# A nanobody against a polymerase beta nucleotidyltransferase domain

The target is a polymerase beta nucleotidyltransferase domain-containing protein from Burkholderiales.

Target sequence: MSQPKDFGLSQRALDALRALFATCGPVRRAIVYGSRAKGNFREGSDIDIALDAPDLPFDALLRLSTQIDDLMLPWQVDLAVVSQIDNPDLLAHIDRVGKVLWKRPAAENSDHAR

Starting nanobody, numbered sequentially along the chain like the target: QVQLVESGGGLVQAGGSLRLSCAASGRSISTYVVAWFRQAPGKEREFVAAVDLDDDTYYADSVKGRFTISRDNAKNTVFLQMNSLKPEDTAVYYCAAFTYRGGKTARLSRPYWGQGTQVTVSS

Modelled complex:
Amino acid sequence: MSQPKDFGLSQRALDALRALFATCGPVRRAIVYGSRAKGNFREGSDIDIALDAPDLPFDALLRLSTQIDDLMLPWQVDLAVVSQIDNPDLLAHIDRVGKVLWKRPAAENSDHAR
Amino acid sequence: QVQLVESGGGLVQAGGSLRLSCAASGRSISTYVVAWFRQAPGKEREFVAAVDLDDDTYYADSVKGRFTISRDNAKNTVFLQMNSLKPEDTAVYYCAAFTYRGGKTARLSRPYWGQGTQVTVSS
């Protein structure tokens, strides 16, 4: 079956999104859900991304949305913050079919900073 | 599809005030998160202020206490009152409306942008 790891996106688009999430410190994981995660998307389908980012300030979320828009991707990207989702069906869907697009690397050597 | 037109920019002396308007058409401004961003030459666009669907307001640290964002649904317009202006406030100011799928999902979609209005603060 088709590999959902690319979610129907080019490698350039994947790398650009991952680079943006890496610059946004409060984001721990970016999780693709919906049709792009299930692999049943149509050409032109939106890209649904849930952010594991409980400490993400609202202005940072807006800034991130503008940065994604600046990438000029041919698809719309919708952002949700997992901790702000109160729809249990959506949370169950993300848990069941969500696929990690990007995960912040574990911190190393931080004990030298006091 | 919402269309946004900014106005109210201009040249002002340091310490002065300006009121920017972001007039919406095509859709009610009440259904959007609306934010102001600004961009000075050679710099990245930066967040200034936002008002959400519950009319809660948010400000960059650099403008807190000097700028006030407000929404007037009757005029279909969002305002940015800028007081105690400084030369570092010089920029093109853009308003942006974010499609917000409210309720239980709280999804935020791409922004719709106005064309911008120039604010120049002379010393």
């Amino acid at each position: 079956m088709s590999q959902p790891k690319d979610f129907g996106l080019s490698q350039r688009a994947l790398d650009a999104l991952r680079a943006l999430f890496a610059t946004c410190g409060p984001v721990r994981r970016a999780i693709v859900y919906g049709s792009r995660a299930k692999g049943n998307f149509r050409e032109g389908s939106d890209i649904d991304i849930a952010l594991d980012a409980p400490d993400l300030p609202f202005d940072a979320l807006l800034r991130l949305s503008t940065q994604i828009d600046d990438l000029m991707l041919p698809w719309q990207v919708d952002l949700a913050v997992v901790s702000q989702i109160d729809n249990p069906d959506l949370l169950a869907h993300i848990d069941r079919v969500g696929k990690v697009l990007w995960k912040r690397p574990a911190a190393e050597n931080s004990d030298h900073a006091r | 599809q919402v269309q946004l037109v900014e106005s109210g920019g201009g040249l002002v002396q340091a310490g002065g005030s300006l009121r920017l308007s972001c007039a919406a058409s095509g859709r009610s401004i009440s259904t959007y998160v609306v934010a102001w961003f600004r961009q000075a030459p050679g710099k990245e666009r930066e967040f200034v202020a936002a008002v959400d669907l519950d009319d809660d307001t948010y400000y960059a640290d650099s403008v807190k206490g000097r700028f006030t964002i407000s929404r007037d649904n009757a005029k279909n317009t969002v305002f940015l009152q800028m007081n105690s202006l400084k030369p570092e406030d010089t920029a093109v100011y853009y308003c942006a409306a974010f499609t917000y799928r409210g309720g239980k999902t709280a999804r935020l979609s791409r922004p719709y942008w106005g064309q911008g209005t120039q604010v120049t603060v002379s010393s």

All the structures and effects described here come from computational prediction and assessment of the binding interface, not from experiment.

## CDR3 along the target's helix and strand

The first candidate combines L108R and R110E in the nanobody's CDR3. Leu108 lies against the target's helix residues Leu61 and Leu62 and makes a backbone hydrogen bond with its strand residue Leu79, while Arg110 rests on the target's Gln76. Computed binding goes down. The pose shifts: Arg108 hydrogen-bonds through backbone to the target's Asp78, which Ser109 releases, and Tyr100 reaches the target's Leu61. Glu110 ends up against the target's Asp69, a like charge. Giving up a hydrophobic anchor and introducing repulsion could each be costly, and the starting nanobody remains the best design so far.

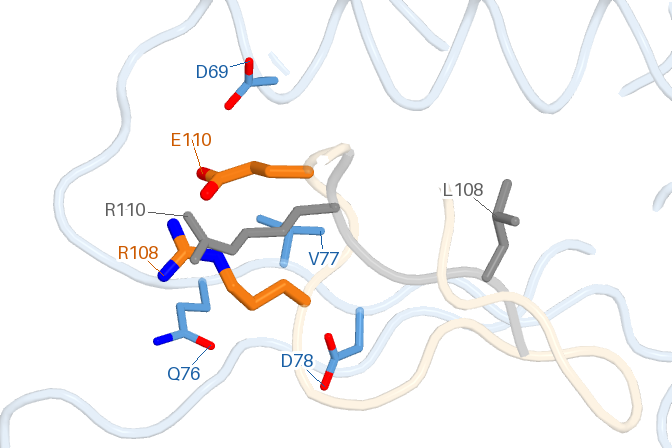
L108R and R110E near the target's Asp69, Gln76, Val77 and Asp78, with the old binder laid onto the new pose, old side chains in gray, new ones in orange and target residues in blue. In every panel, a dashed line is a polar contact in that particular model; the description keeps to bonds found in a majority of the models.

F98L replaces a CDR3 ring that covers Leu62, Ser65 and Thr66 on the target's helix. The substitution is predicted to destabilize the complex. Leu98 keeps only the contact with Leu62, and the bond from Ser109 to the target's Asp78 disappears. Leucine is hydrophobic too, but it seems too small to span this stretch of helix.

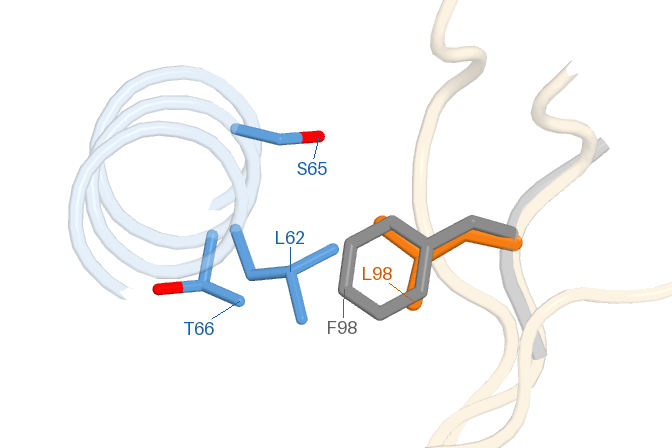
F98L beside the target's Leu62, Ser65 and Thr66.

S109T adds a methyl group to the nanobody serine that hydrogen-bonds to Asp78 on the target's strand. Computed binding is essentially unchanged, and serine stays. Thr109 makes a backbone hydrogen bond with the target's Ser65 instead, so one polar contact may simply stand in for another.

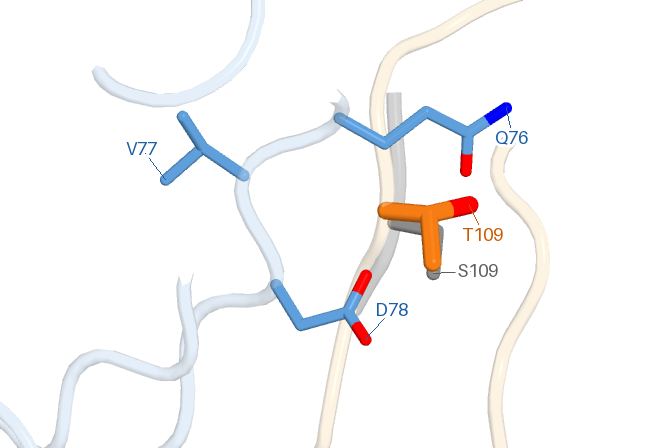
S109T with the target's Gln76, Val77 and Asp78.

With F98D, a carboxylate takes the place of the ring lying over the target's Leu62, Ser65 and Thr66. Computed binding goes down sharply. The model cannot place this nanobody with confidence, so its contacts cannot be read. A plausible cause is that a small charged group is expensive to bury against leucine and replaces little of the ring's surface.

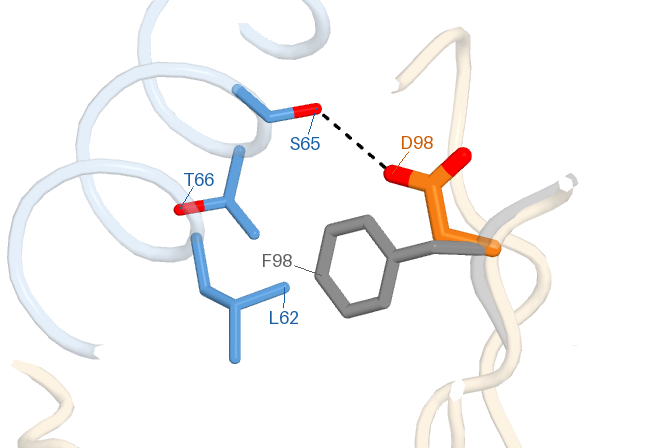
F98D and the target's Leu62, Ser65 and Thr66.

The next candidate pairs D52L, at a CDR2 residue touching the target's Phe58, with S109Q, at the serine bonded to the target's Asp78. Together they are predicted to destabilize the complex. Leu52 still meets Phe58, while Gln109 leans on Asp78 without a hydrogen bond. Elsewhere, Ala106 reaches the target's Ile85 and Arg110 forms a salt bridge with its Asp69. These contacts do not clearly explain the decline, and neither substitution can be singled out.

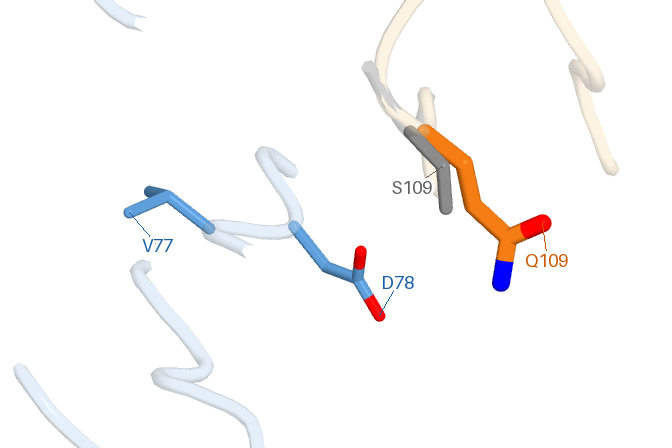
S109Q next to the target's Val77 and Asp78.

F98V puts a short, branched side chain where the nanobody's phenylalanine spans the target's Leu62, Ser65 and Thr66. The result is a large drop in computed binding. Val98 only grazes Leu62, and a new salt bridge between Arg110 and the target's Asp69 does not compensate. Valine fares worse than leucine, which suggests that this position needs reach as well as hydrophobicity. The starting sequence is still the best design so far.

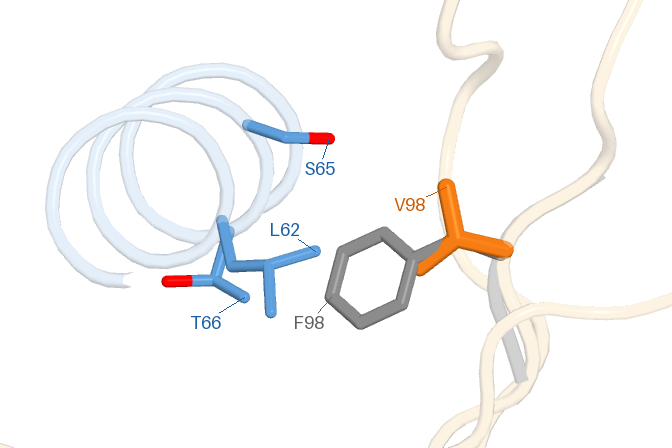
F98V facing the target's Leu62, Ser65 and Thr66.

## CDR3 and the target's loops

K104R and R110P come together in the next candidate. The nanobody's Lys104 lies against the target's loop residues Asp86 and Asn87, and its Arg110 against Gln76. Computed binding goes up, and this becomes the best design so far. Arg104 makes backbone-to-backbone hydrogen bonds with Asp86 and Asn87, along with further hydrogen bonding to each and close contact with Asn87. Pro110 keeps Gln76 and adds the target's Val77, while Ala106 settles against its Gln84 and Ile85. Arginine offers more hydrogen-bond donors than lysine, and proline may hold CDR3 in a suitable shape, but the credit belongs to the pair. Both are carried forward.

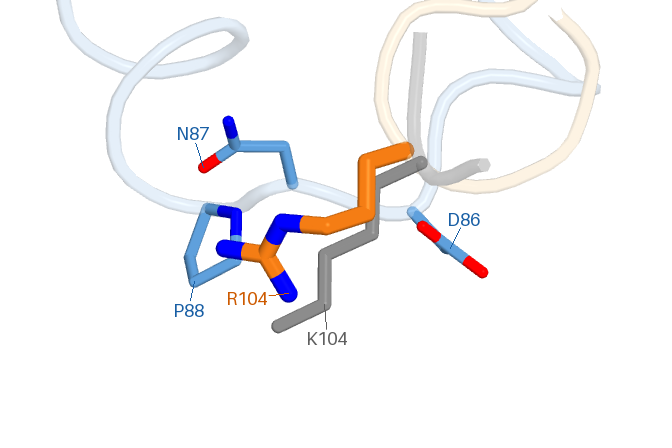
K104R at the target's Asp86, Asn87 and Pro88.

A35V enlarges a CDR1 residue that just brushes the target's Leu62, and the accompanying T105I changes a CDR3 residue resting on the target's Leu90. This candidate is predicted to destabilize the complex severely. Val35 now presses on Leu62 and Ile105 still meets Leu90, but Arg104 loses its backbone pairing with the target's Asp86 and Asn87, and framework residue Phe37 leaves the target's Arg63. The added bulk may satisfy its immediate neighbours while displacing more valuable contacts.

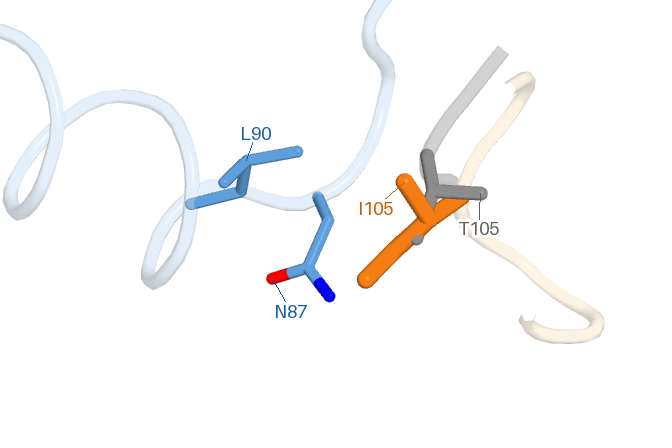
T105I with the target's Asn87 and Leu90.

The following candidate carries G103I and S109N. The nanobody's Gly103 sits at the fringe of the target's Gln84 and Asp86, and Ser109 bonds to its Asp78. Computed binding falls steeply. Asn109 preserves that hydrogen bond and Ile103 only skims Asp86, but neighbouring Arg104 loses its backbone pairing with Asp86 and its packing against the target's Asn87. Glycine may permit a turn that isoleucine resists, although G103I is not tested alone.

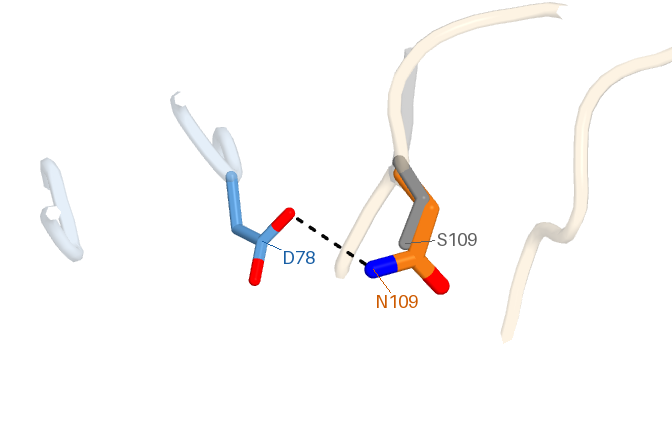
S109N beside the target's Asp78.

Y58R, at a CDR2 tyrosine lying on the target's Phe58, is combined with T105I, at the threonine on the target's Leu90. A large destabilization of the complex is predicted. Arg58 stays on Phe58, but the nanobody's Asp52 leaves it. Ile105 finds no lasting partner, and Arg104 again loses its backbone pairing with the target's Asp86 and Asn87. That shared loss casts suspicion on T105I, though here the removal of an aromatic partner for Phe58 could also matter.

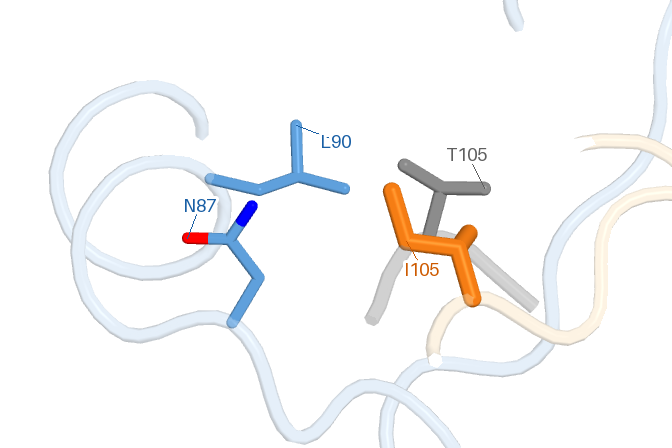
T105I near the target's Asn87 and Leu90.

## CDR3 around the target's aspartates

Y100N and R107K change a nanobody tyrosine that lightly touches the target's Gln84 and an arginine that forms salt bridges with its strand residues Asp48 and Asp78. Computed binding goes down. Asn100 has no stable contact with the target. Lys107 keeps the bridge to Asp48 and lies against Asp78 without bridging to it. Arg104 also loses its backbone pairing with the target's Asp86 and Asn87 and its packing on Asn87, so the cost may lie in a change of loop shape.

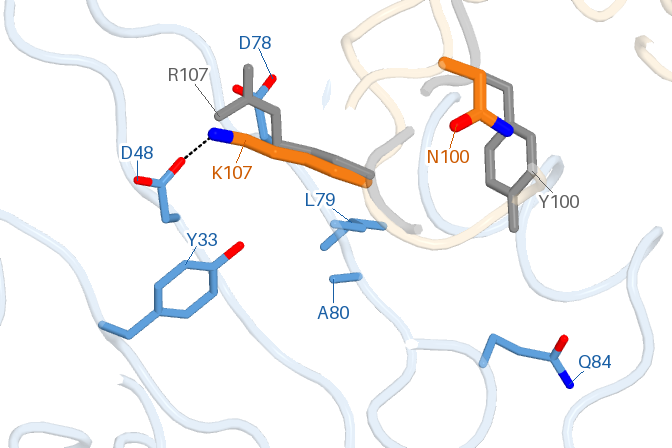
R107K and Y100N among the target's Tyr33, Asp48, Asp78, Leu79, Ala80 and Gln84.

R107K is next made alone, again replacing the arginine that bridges the target's Asp48 and Asp78. It is predicted to stabilize the complex and joins K104R and R110P in the best design so far. Lys107 bridges to Asp48 and rests on Asp78 as before, while Arg104 loses its backbone pairing with the target's Asp86 but holds on to Asn87. The contacts do not explain the gain, though the slimmer lysine may fit more easily while keeping the positive charge. The comparison points to Y100N as the liability in the previous candidate, perhaps because Tyr100 supports CDR3 from within.

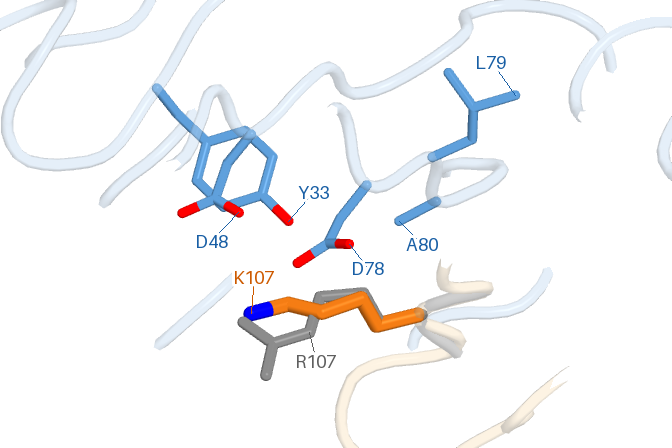
R107K with the target's Tyr33, Asp48, Asp78, Leu79 and Ala80.

R101D reverses the charge of a CDR3 arginine that bridged the target's Asp46 and Asp78 in the starting model but has no persistent contact in the best design so far. Computed binding holds about level, and the substitution is not kept. Asp101 is also free of the target. Arg104 regains backbone pairing with the target's Asp86 while giving up other contacts with that loop, and Pro111 touches the target's Thr66. Charge probably matters little at a position now out of contact.

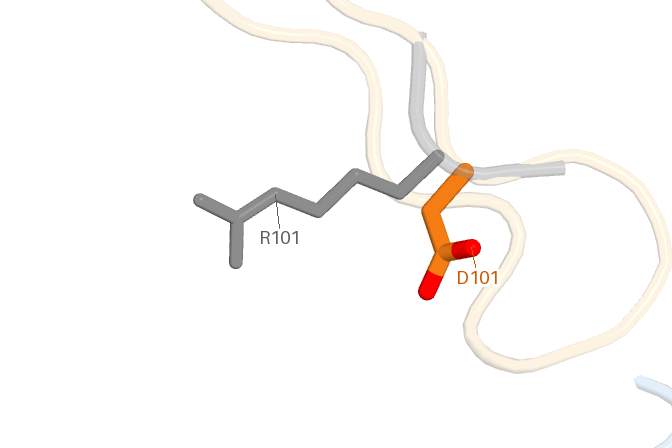
R101D, with no target residue close enough to be drawn.

## The rim of the interface and the end of CDR3

G102P restricts the backbone at another CDR3 position with no regular target partner. The predicted stability of the complex hardly moves, so glycine remains. Pro102 likewise stays clear of the target, and the loop apparently accommodates its ring without benefiting from it.

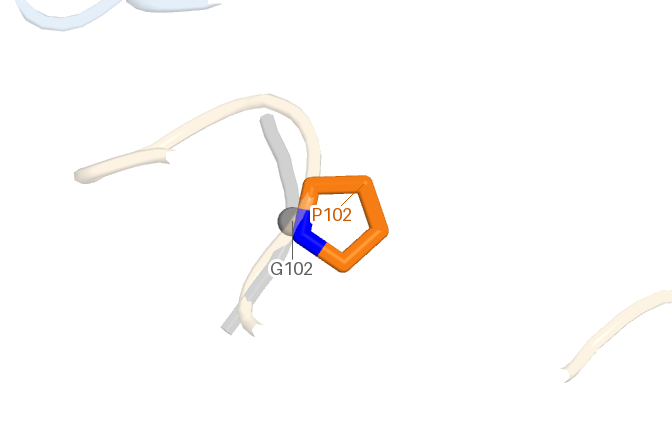
G102P, with no target residue near enough to show.

S109M exchanges the nanobody hydroxyl that bonds to the target's Asp78 for a long nonpolar side chain. There is no appreciable change in computed binding, and serine is retained. Met109 makes only glancing contact with the target's Ser65, Gln76 and Asp78, which suggests that the serine's hydrogen bond is dispensable.

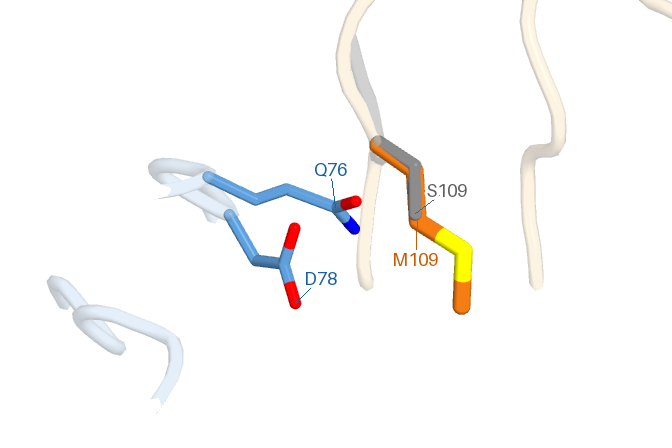
S109M near the target's Gln76 and Asp78.

V34M in CDR1 is tried with R101D, and neither original residue has a lasting contact with the target. The complex is predicted to be about as stable as before, and the pair is set aside. The new residues also stay out of contact. Arg104 regains backbone pairing with the target's Asp86 and Pro110 reaches its Asp69. However, framework Arg45 loses its salt bridge to the target's Asp70, and Phe98 slips off its Ser65 and Thr66. These gains and losses may cancel.

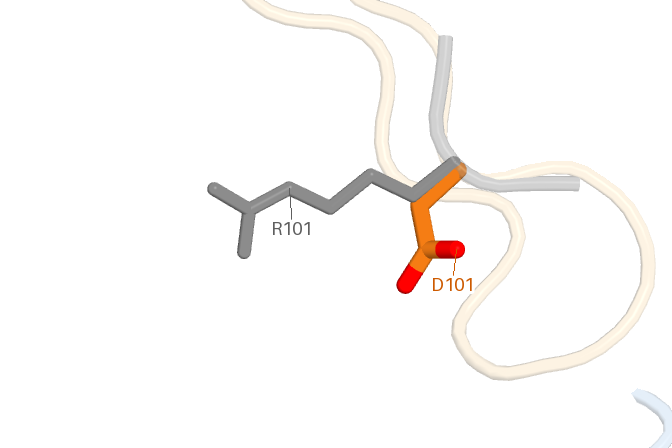
R101D in the candidate that also carries V34M, with no target residue close enough to be drawn.

D56N removes a CDR2 charge that has no steady target partner, while S109G removes the side chain bonded to the target's Asp78. Computed binding stays much the same, and neither is adopted. Asn56 remains out of contact, and Gly109 only brushes the target's Ser65 and Asp78. Pro111 gains the target's Thr66 as Pro110 loses its Val77. Again, the nanobody seems to depend little on the side chain at 109.

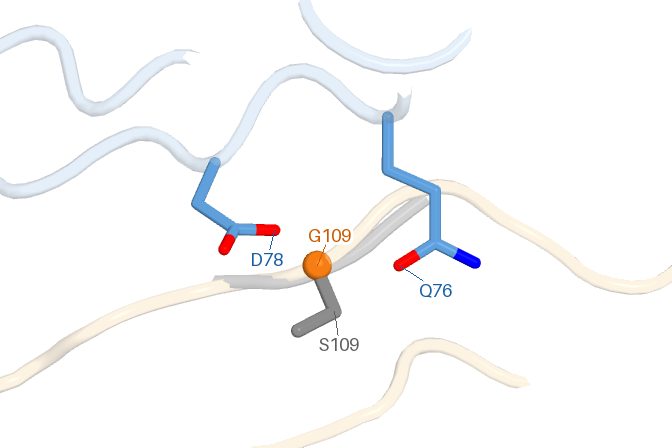
S109G beside the target's Gln76 and Asp78.

P111L replaces the CDR3 proline that sits against Asp69 on the target's helix. Computed binding goes down by a wide margin. Leu111 touches the target's Thr66 as well as Asp69, but neighbouring Pro110 comes away from its Val77. Proline's contribution is probably a backbone shape, which the extra contact cannot replace.

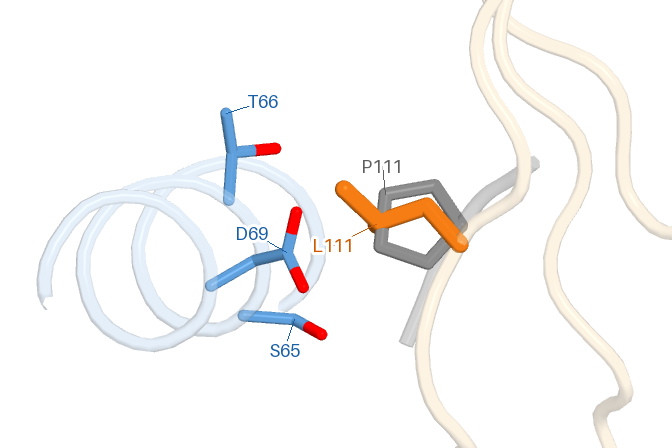
P111L against the target's Ser65, Thr66 and Asp69.

F98Y adds a hydroxyl to the ring over the target's Leu62, Ser65 and Thr66, in a candidate that also carries P111L at the proline touching its Asp69. The pair is predicted to destabilize the complex strongly. Tyr98 stays against Leu62 and hydrogen-bonds to that residue's backbone and to Thr66, and framework Phe47 reaches the target's Arg63. Leu111, however, has no consistent contact, and Pro110 again leaves the target's Val77. P111L alone is enough for a large decline, so the effect of tyrosine remains unresolved.

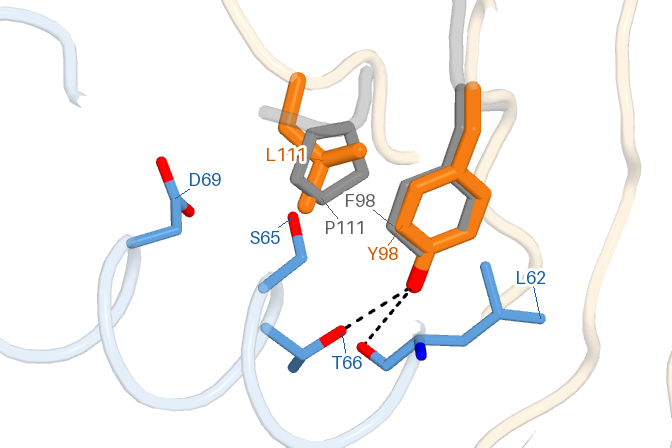
F98Y and P111L along the target's Leu62, Ser65, Thr66 and Asp69.

## The whole interface

The best design overall carries K104R, R107K and R110P. Its computed binding is higher than that of the starting nanobody, and its interface is modelled with confidence.

Final sequence: QVQLVESGGGLVQAGGSLRLSCAASGRSISTYVVAWFRQAPGKEREFVAAVDLDDDTYYADSVKGRFTISRDNAKNTVFLQMNSLKPEDTAVYYCAAFTYRGGRTAKLSPPYWGQGTQVTVSS

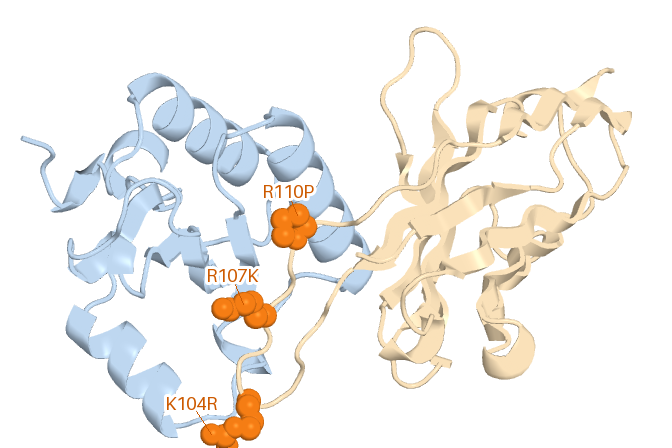
The whole final complex, with the target in pale blue, the nanobody in pale orange and the side chains that differ from the start as orange spheres.

On the target's helix, the predictions favor broad hydrophobic cover around Phe58, Leu61, Leu62 and Thr66. The nanobody supplies it through Val33, Phe37, Tyr58, Phe98 and Leu108, with phenylalanine at 98 clearly preferred to smaller or acidic residues. Farther along that helix, the nanobody's Trp113 hydrogen-bonds to Asp69 and its Arg45 pairs with Asp70.

At the target's strands, the predictions favor lysine over arginine at nanobody position 107, facing Asp48 and Asp78, and the design keeps the backbone bond from Leu108 to the target's Leu79. Arg104 and Pro110 are favored as a pair, the first hydrogen-bonding to the target's Asp86 and Asn87, the second lying on its Gln76 and Val77. Pro111 and probably Tyr100 are worth preserving, apparently for the shape they give CDR3, whereas nanobody positions 101, 102 and 109 tolerate quite different side chains.

The predictions disfavor shrinking the nanobody's Phe98 or exchanging its Pro111 for leucine. More tentatively, since these substitutions appear only in pairs, they argue against a charge in place of Leu108, an acid next to the target's Asp69, and isoleucine at 103 or 105, on either side of the arginine that holds the target's loop.